A phenylalanine lies midway along the strand that anchors this site on a fimbrial protein from Yersinia ruckeri. A 75-residue minibinder pairs its second strand with that strand and rests a helix alongside. All structures and binding outcomes here are predictions from modelled interfaces, not measurements.

Target: YKRRGCTMNTPSVKLSFGTVQASKFSRVKSTSQPSTVDKIRLNCDPETSYFLTIKGKGVASHPDILELDQTSEASGIGVQLEAGDSSKDYQKMILNEETYMHKTGNNGSVTNRHIDIRARYFQTENKITPGTANASATFIITYQ

Starting binder: MRRYRVVVGEGLDDPKSLLVTLFTNGESSDPDRLRRHFNSQVALAREIKAEYPRYRGRIFLVDAETGEQELLFEQ

Predicted complex (target, then binder):
Amino acid sequence: YKRRGCTMNTPSVKLSFGTVQASKFSRVKSTSQPSTVDKIRLNCDPETSYFLTIKGKGVASHPDILELDQTSEASGIGVQLEAGDSSKDYQKMILNEETYMHKTGNNGSVTNRHIDIRARYFQTENKITPGTANASATFIITYQ
Amino acid sequence: MRRYRVVVGEGLDDPKSLLVTLFTNGESSDPDRLRRHFNSQVALAREIKAEYPRYRGRIFLVDAETGEQELLFEQ
Repeated sequence: YKRRGCTMNTPSVKLSFGTVQASKFSRVKSTSQPSTVDKIRLNCDPETSYFLTIKGKGVASHPDILELDQTSEASGIGVQLEAGDSSKDYQKMILNEETYMHKTGNNGSVTNRHIDIRARYFQTENKITPGTANASATFIITYQ
Repeated sequence: MRRYRVVVGEGLDDPKSLLVTLFTNGESSDPDRLRRHFNSQVALAREIKAEYPRYRGRIFLVDAETGEQELLFEQ
């Protein structure tokens, strides 16, 4: 069994939405346009599988939707997180669950990779209260 | 009024686990909102450490205008 690993040189991720109007949300499960994209950059050994786990508190009625930070004024929305292993193929992320991203090839060289991260606001309740809407999560990369 | 953020910083000192934190940061001048968010983040940090024993769970108070940081919590 080969020893495998990755190193990471991205200390944090910042995603921005700008102003999103409550009128853009028509019902529970409505989503906003995506945030700006940011990247988690990795350098991985050959034959290395890496995984992403996003730790955060989910909304009770929608456990994969991240609760807003307690500093937020808005209510009735949360944050849907999406990730792709490149600028393509974004998938909806499940909170607090390890998700396979990619396995590097067997070419003998360290491989530069990135995971692209974006978010959307997600309507969790019939009534939305407007205001500031911010969220926080911890991204953990594991490998084998 | 002075506005602050409670920010989770770099967390894992483990060569097999890497940490990236945060995409949006709520700022506030309300001490009660900041304290509630801080307490919520401490609770999350403790949950993560139970699964990842080398997780340090650093949490900072950051001045929203100057960017100056003060470490509030680590494990």

Mutations always belong to the binder, and the starting design is the first lead.

## Trial 1: Positions 16, 25 and 37

Q: What follows from aspartate in place of Lys16, leucine in place of Asn25 and leucine in place of His37? Lys16 sits near the like-charged target Arg3, Asn25 grazes target Asp69 and Asn134, and His37 rests on target Asp69 and Thr71.

A: Predicted affinity decreases, and no reliable pose emerges. Two leucines may suit this polar patch poorly, outweighing any charge relief.

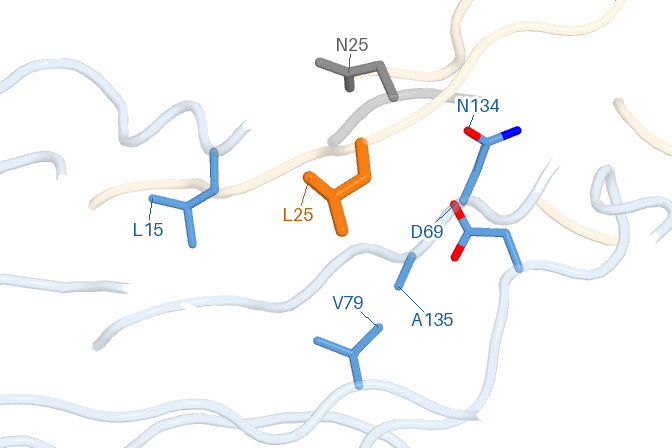
Leucine (orange) in place of Asn25 (gray), with target residues including Asp69 and Asn134 in blue. Only one of the repeated predictions is pictured each time, with dashes for its possible hydrogen bonds; a bond that most other predictions lack is treated as absent in the text.

## Trial 2: Positions 34, 44 and 51

Q: In the helix, Leu34 brushes target Thr71, Leu44 covers target Lys55 and Gly56, and Glu51 forms a salt bridge with that lysine. What if they become glutamine, methionine and glycine, respectively?

A: The calculation strongly disfavors this, leaving the pose uncertain. Glycine cannot form the salt bridge and may loosen the helix, though its effect is not isolated.

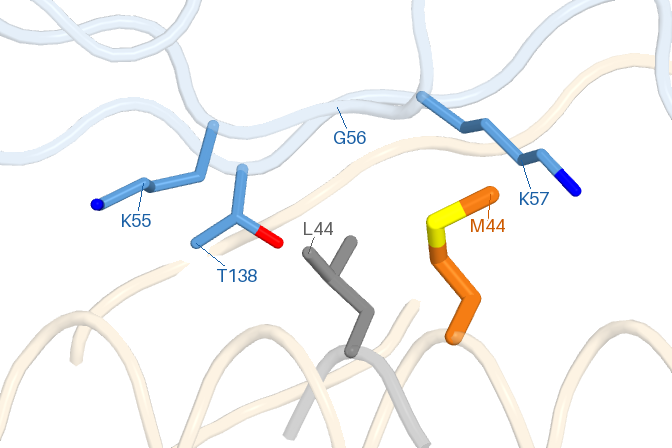
Methionine in place of Leu44, overlaid on the earlier pose near target Lys55 and Gly56.

## Trial 3: Positions 17, 20 and 23

Q: How about alanine in place of Ser17, threonine in place of Val20 and alanine in place of Phe23? Ser17 skims target residues 141–143, Val20 nestles against target Met8, Ile40 and Phe139, and Phe23 contacts target Lys14, Leu15 and Ala135.

A: This is predicted to boost binding greatly, and it becomes the current lead. Thr20 keeps those three contacts and adds hydrogen bonds to the backbone of target Thr10, Pro11 and Ser12. Its hydroxyl plausibly suits a partly polar pocket, although either alanine may contribute. Ala23 retains backbone pairing with target Val13.

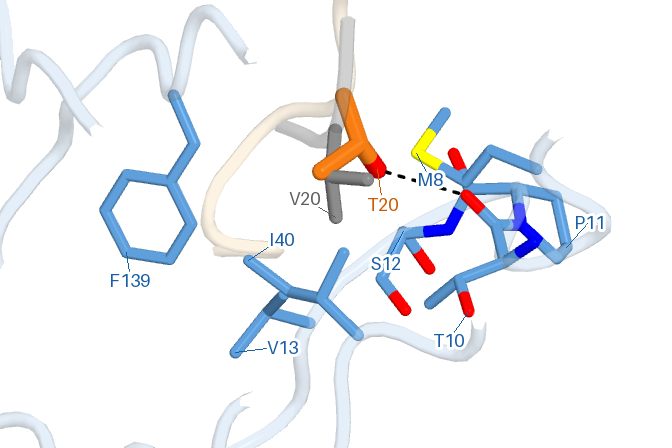
Threonine in place of Val20 among target Met8, Thr10, Pro11, Ser12 and Phe139.

## Trial 4: Positions 17 and 48

Q: Ala17 lightly touches target residues 140–143, and Ile48 leans on target Lys55 and Thr138. What do leucine in place of Ala17 and phenylalanine in place of Ile48 do?

A: Predicted affinity decreases sharply, with no dependable pose. Either larger side chain could crowd the interface.

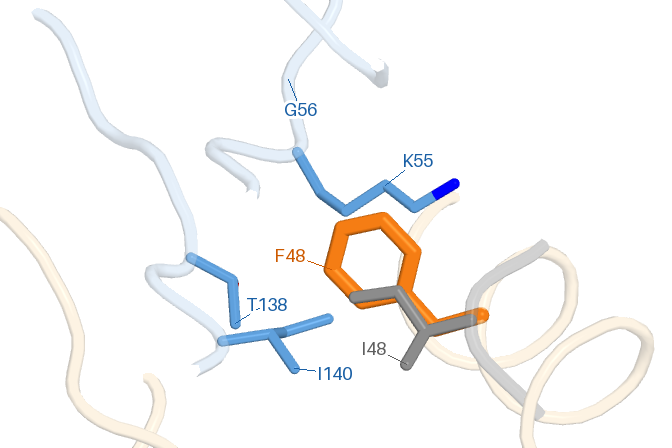
Phenylalanine in place of Ile48 beside target Lys55 and Thr138.

## Trial 5: Positions 17, 18 and 34

Q: What about asparagine in place of both Ala17 and Leu34, with tyrosine in place of Leu18? The first two make only glancing contacts, while Leu18 sits against target Cys6, Thr7, Met8, Ile141 and Tyr143.

A: The variant is predicted to bind much worse and finds no convincing pose. Tyrosine may overfill the pocket, or the asparagines may destabilize the binder's strand and helix.

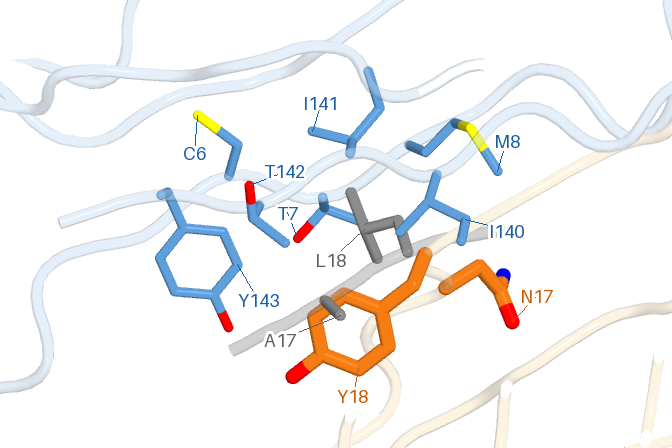
Tyrosine in place of Leu18 and asparagine in place of Ala17, near target Met8, Ile141 and Tyr143.

## Trial 6: Positions 20, 22 and 37

Q: Thr20 occupies its pocket, Leu22 meets target Val13, Leu15 and Ala137, and His37 lies on target residues 69–71. How do tryptophan, methionine and asparagine fare in their respective places?

A: The modelled interface deteriorates severely. Trp20 and Met22 only graze the target and lose their backbone pairing, while Asn37 keeps just target Thr71. The bulky tryptophan probably pushes the strands apart.

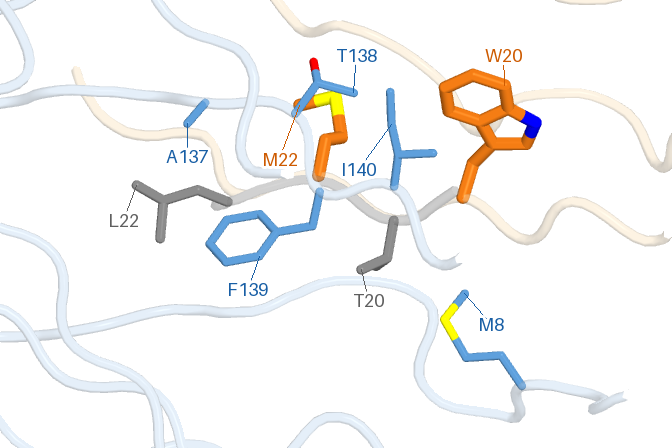
Tryptophan in place of Thr20 and methionine in place of Leu22 near target Met8 and Phe139, with the old binder overlaid on the new pose.

## Trial 7: Positions 15 and 44

Q: Pro15 makes a backbone hydrogen bond to target Tyr143, and Leu44 covers target Lys55 and Gly56. What happens with threonine in place of Pro15 and isoleucine in place of Leu44?

A: The pair is predicted to diminish binding. Thr15 keeps the bond, but Ile44 no longer reaches target Lys55. That lost packing, or a looser loop without proline, could be responsible.

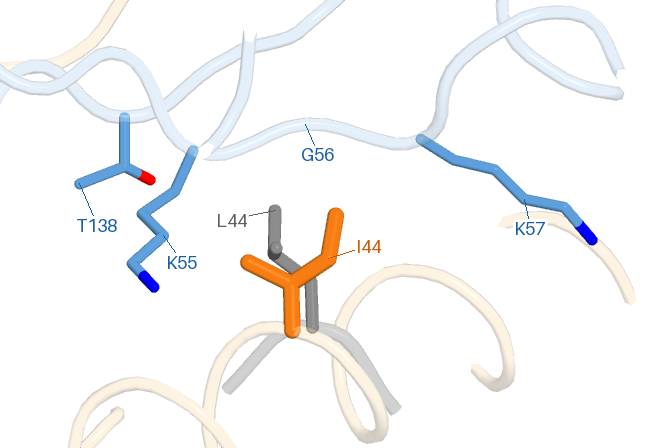
Isoleucine in place of Leu44 near target Lys55 and Gly56.

## Trial 8: Positions 19 and 21

Q: What comes of valine in place of Leu19, which contacts target Thr138 and Ile140, and arginine in place of Thr21, which pairs with the backbone of target Val13?

A: Predicted affinity increases markedly, giving a new lead. Val19 touches the target only lightly, Arg21 keeps the pairing, and binder Glu10 gains a hydrogen bond to target Thr138. The smaller valine may make room for it, but neither mutation is tested alone.

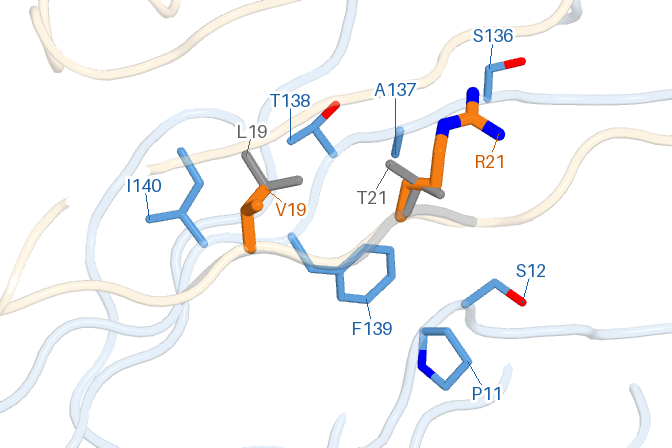
Arginine in place of Thr21 and valine in place of Leu19, near target Ser12, Thr138 and Ile140.

## Trial 9: Positions 23 and 26

Q: Ala23 touches target Val13 and Lys14, and Gly26 lies near target Thr71 and Asn134. What is the effect of isoleucine in place of Ala23 and phenylalanine in place of Gly26?

A: The calculation heavily disfavors them and yields no trustworthy pose. Phenylalanine fitted at position 23 originally, so isoleucine's branching or the loss of a flexible loop glycine is a likelier cause than size there.

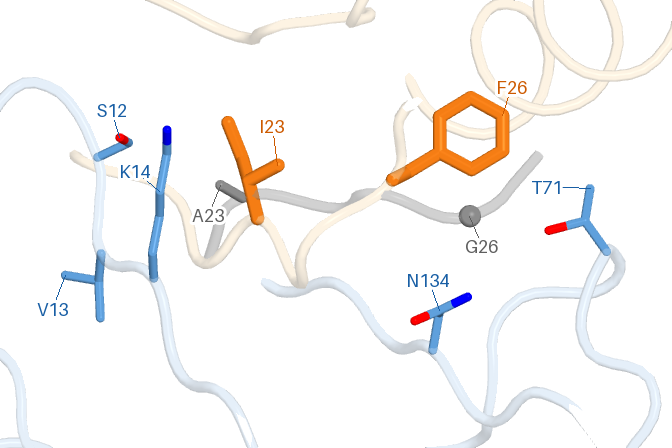
Isoleucine in place of Ala23 and phenylalanine in place of Gly26, near target Lys14, Thr71 and Asn134.

## Trial 10: Position 18

Q: Leu18 presses against target Cys6, Thr7, Met8 and Tyr143. Does isoleucine in its place matter?

A: Predicted binding is essentially unchanged, so leucine stays. Ile18 trades target Cys6 and Thr7 for Ile141 and keeps its backbone pairing, suggesting that either hydrophobic shape fits.

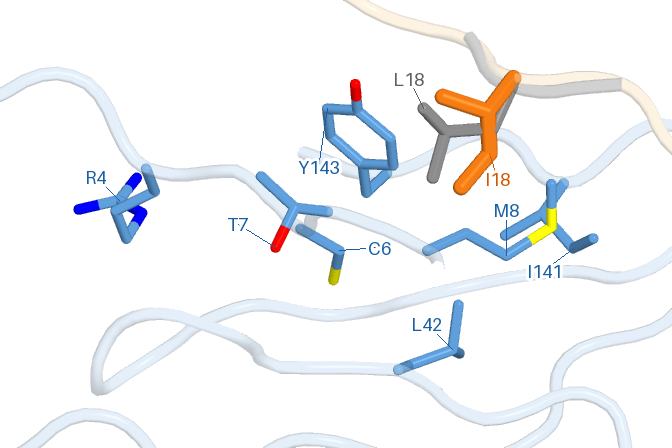
Isoleucine in place of Leu18 among target Cys6, Met8, Ile141 and Tyr143.

## Trial 11: Positions 12, 16 and 28

Q: Leu12 brushes target Ile140, Lys16 pairs with the backbone of target Tyr143, and Ser28 rests on target Thr71. What if they become glutamine, glutamate and alanine, respectively?

A: The design is predicted to bind far worse. Ala28 keeps its contact, but Gln12 and Glu16 lose steady contact with the target, and binder Glu10 loses its hydrogen bond. The loop leading into the paired strand may have shifted.

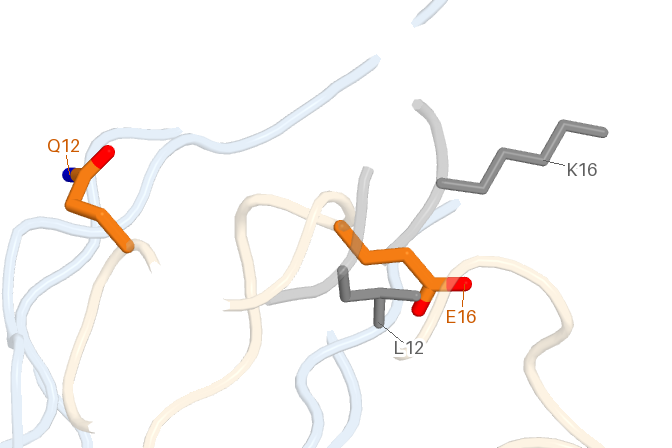
Glutamate in place of Lys16 and glutamine in place of Leu12, with the old binder overlaid on the new pose and no target residue close enough to draw.

## Trial 12: Positions 17, 19 and 21

Q: Ala17 and Val19 skim the target strand, while Arg21 pairs with target Val13. How do serine in place of Ala17, alanine in place of Val19 and valine in place of Arg21 compare?

A: The modelled interface deteriorates. Ser17 gains packing on target Thr142, but binder Glu10 and Lys16 lose their hydrogen bonds to target Thr138 and Tyr143. Perhaps Val19 and Arg21 help to hold that arrangement.

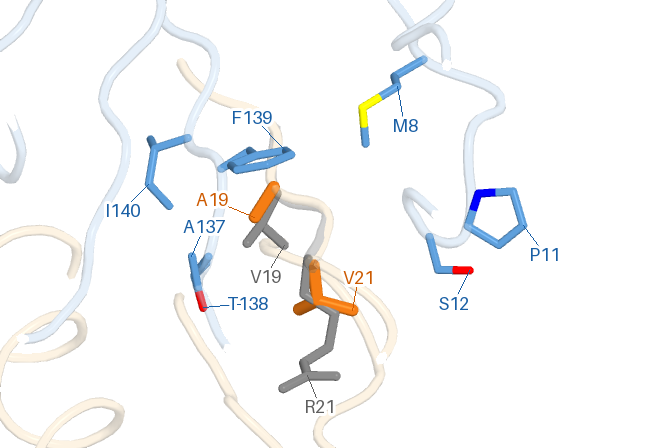
Valine in place of Arg21 and alanine in place of Val19, near target Ser12, Thr138 and Ile140.

## Trial 13: Position 57

Q: Gly57, in the binder's third strand, has no lasting target contact. What does alanine in its place do?

A: It is predicted to boost binding and joins the current lead. Ala57 also stays clear of the target, but binder Thr24 gains contacts with target Asn134 and Ala135 as Lys16 loses its pairing. The effect seems indirect, perhaps through a stiffer fold.

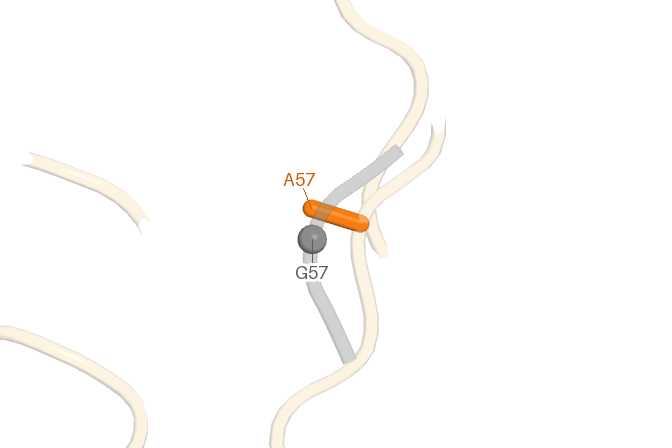
Alanine in place of Gly57, with no target residue close enough to draw.

## Trial 14: Positions 16, 19 and 20

Q: Lys16 and Val19 now graze the target, and Thr20 fills its pocket. What about asparagine, tyrosine and arginine in their respective places?

A: Predicted affinity decreases steeply. Asn16 and Tyr19 make only light contact. Arg20 loses packing on target Ile40 and Phe139 and hydrogen bonds to target Pro11 and Ser12, suggesting that it is too long for the pocket.

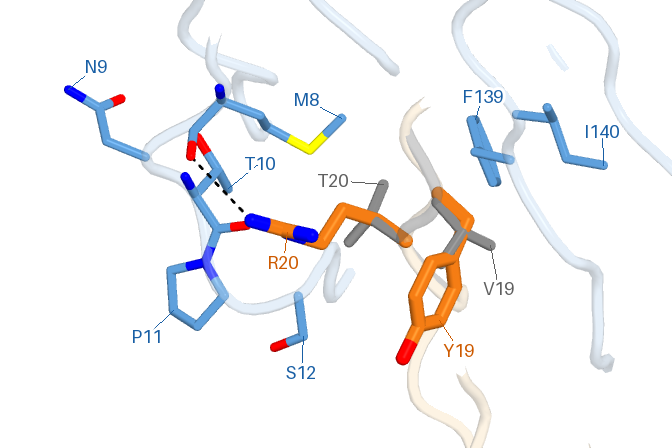
Arginine in place of Thr20 and tyrosine in place of Val19, near target Met8, Thr10 and Phe139.

## Trial 15: Position 15

Q: Pro15 still bonds through its backbone to target Tyr143. What does methionine in its place bring?

A: The calculation disfavors it. The bond survives, so contacts do not explain the result. Proline may help to shape the loop, which would also fit the earlier threonine variant.

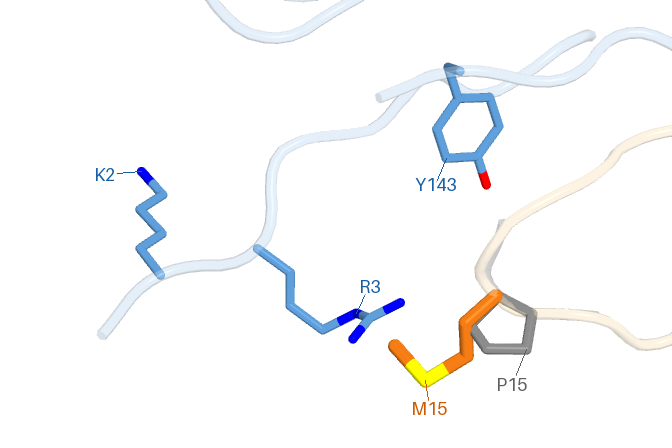
Methionine in place of Pro15 near target Lys2, Arg3 and Tyr143.

## Trial 16: Position 34

Q: Leu34 just reaches target Thr71. How does isoleucine in its place fare?

A: Predicted affinity holds about level, and leucine is kept. Ile34 makes the same faint contact with similar chemistry.

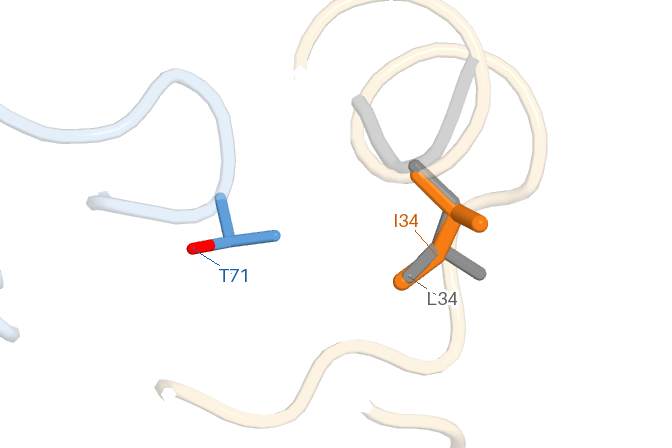
Isoleucine in place of Leu34 beside target Thr71.

## What the target wants

The best design comes from trial 13. It carries Ala17, Val19, Thr20, Arg21, Ala23 and Ala57, and is predicted to bind far better than the start, with a confidently modelled interface.

Final binder: MRRYRVVVGEGLDDPKALVTRLATNGESSDPDRLRRHFNSQVALAREIKAEYPRYRARIFLVDAETGEQELLFEQ

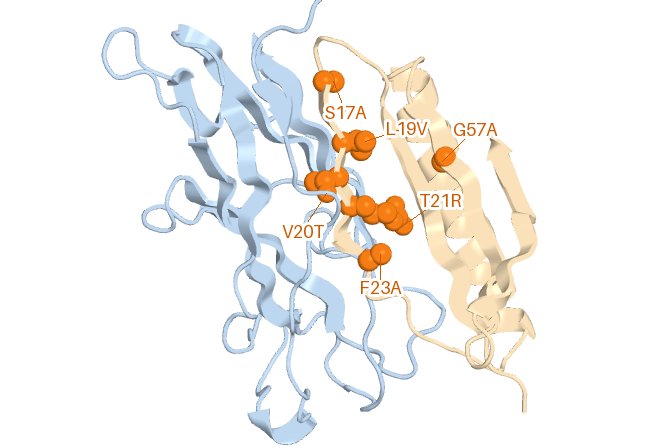
The final complex, with the target pale blue, the binder pale orange and changed side chains as orange spheres.

The predictions favor a binder strand whose positions 18, 20, 22 and 24 pair with target Ile141, Phe139, Ala137 and Ala135, while position 21 pairs with target Val13. The favored side chains are leucine or isoleucine at 18, a compact hydrogen-bonding threonine at 20 and leucine at 22, with small residues at 17, 19 and 23. Binder Glu10 and Arg21 supply hydrogen bonds to target Thr138.

Along the binder helix, the favored model sets Arg33, Arg36 and His37 against the target loop at 69–72, and surrounds target Lys55 with Leu44, Ile48, Glu47 and Glu51. Keep binder Pro15 and Ala57, which probably act through shape. The calculations argue against bulky residues in the paired strand, especially at 20, and against removing the helix's salt bridge or polar contacts, though these warnings rest on combined mutations.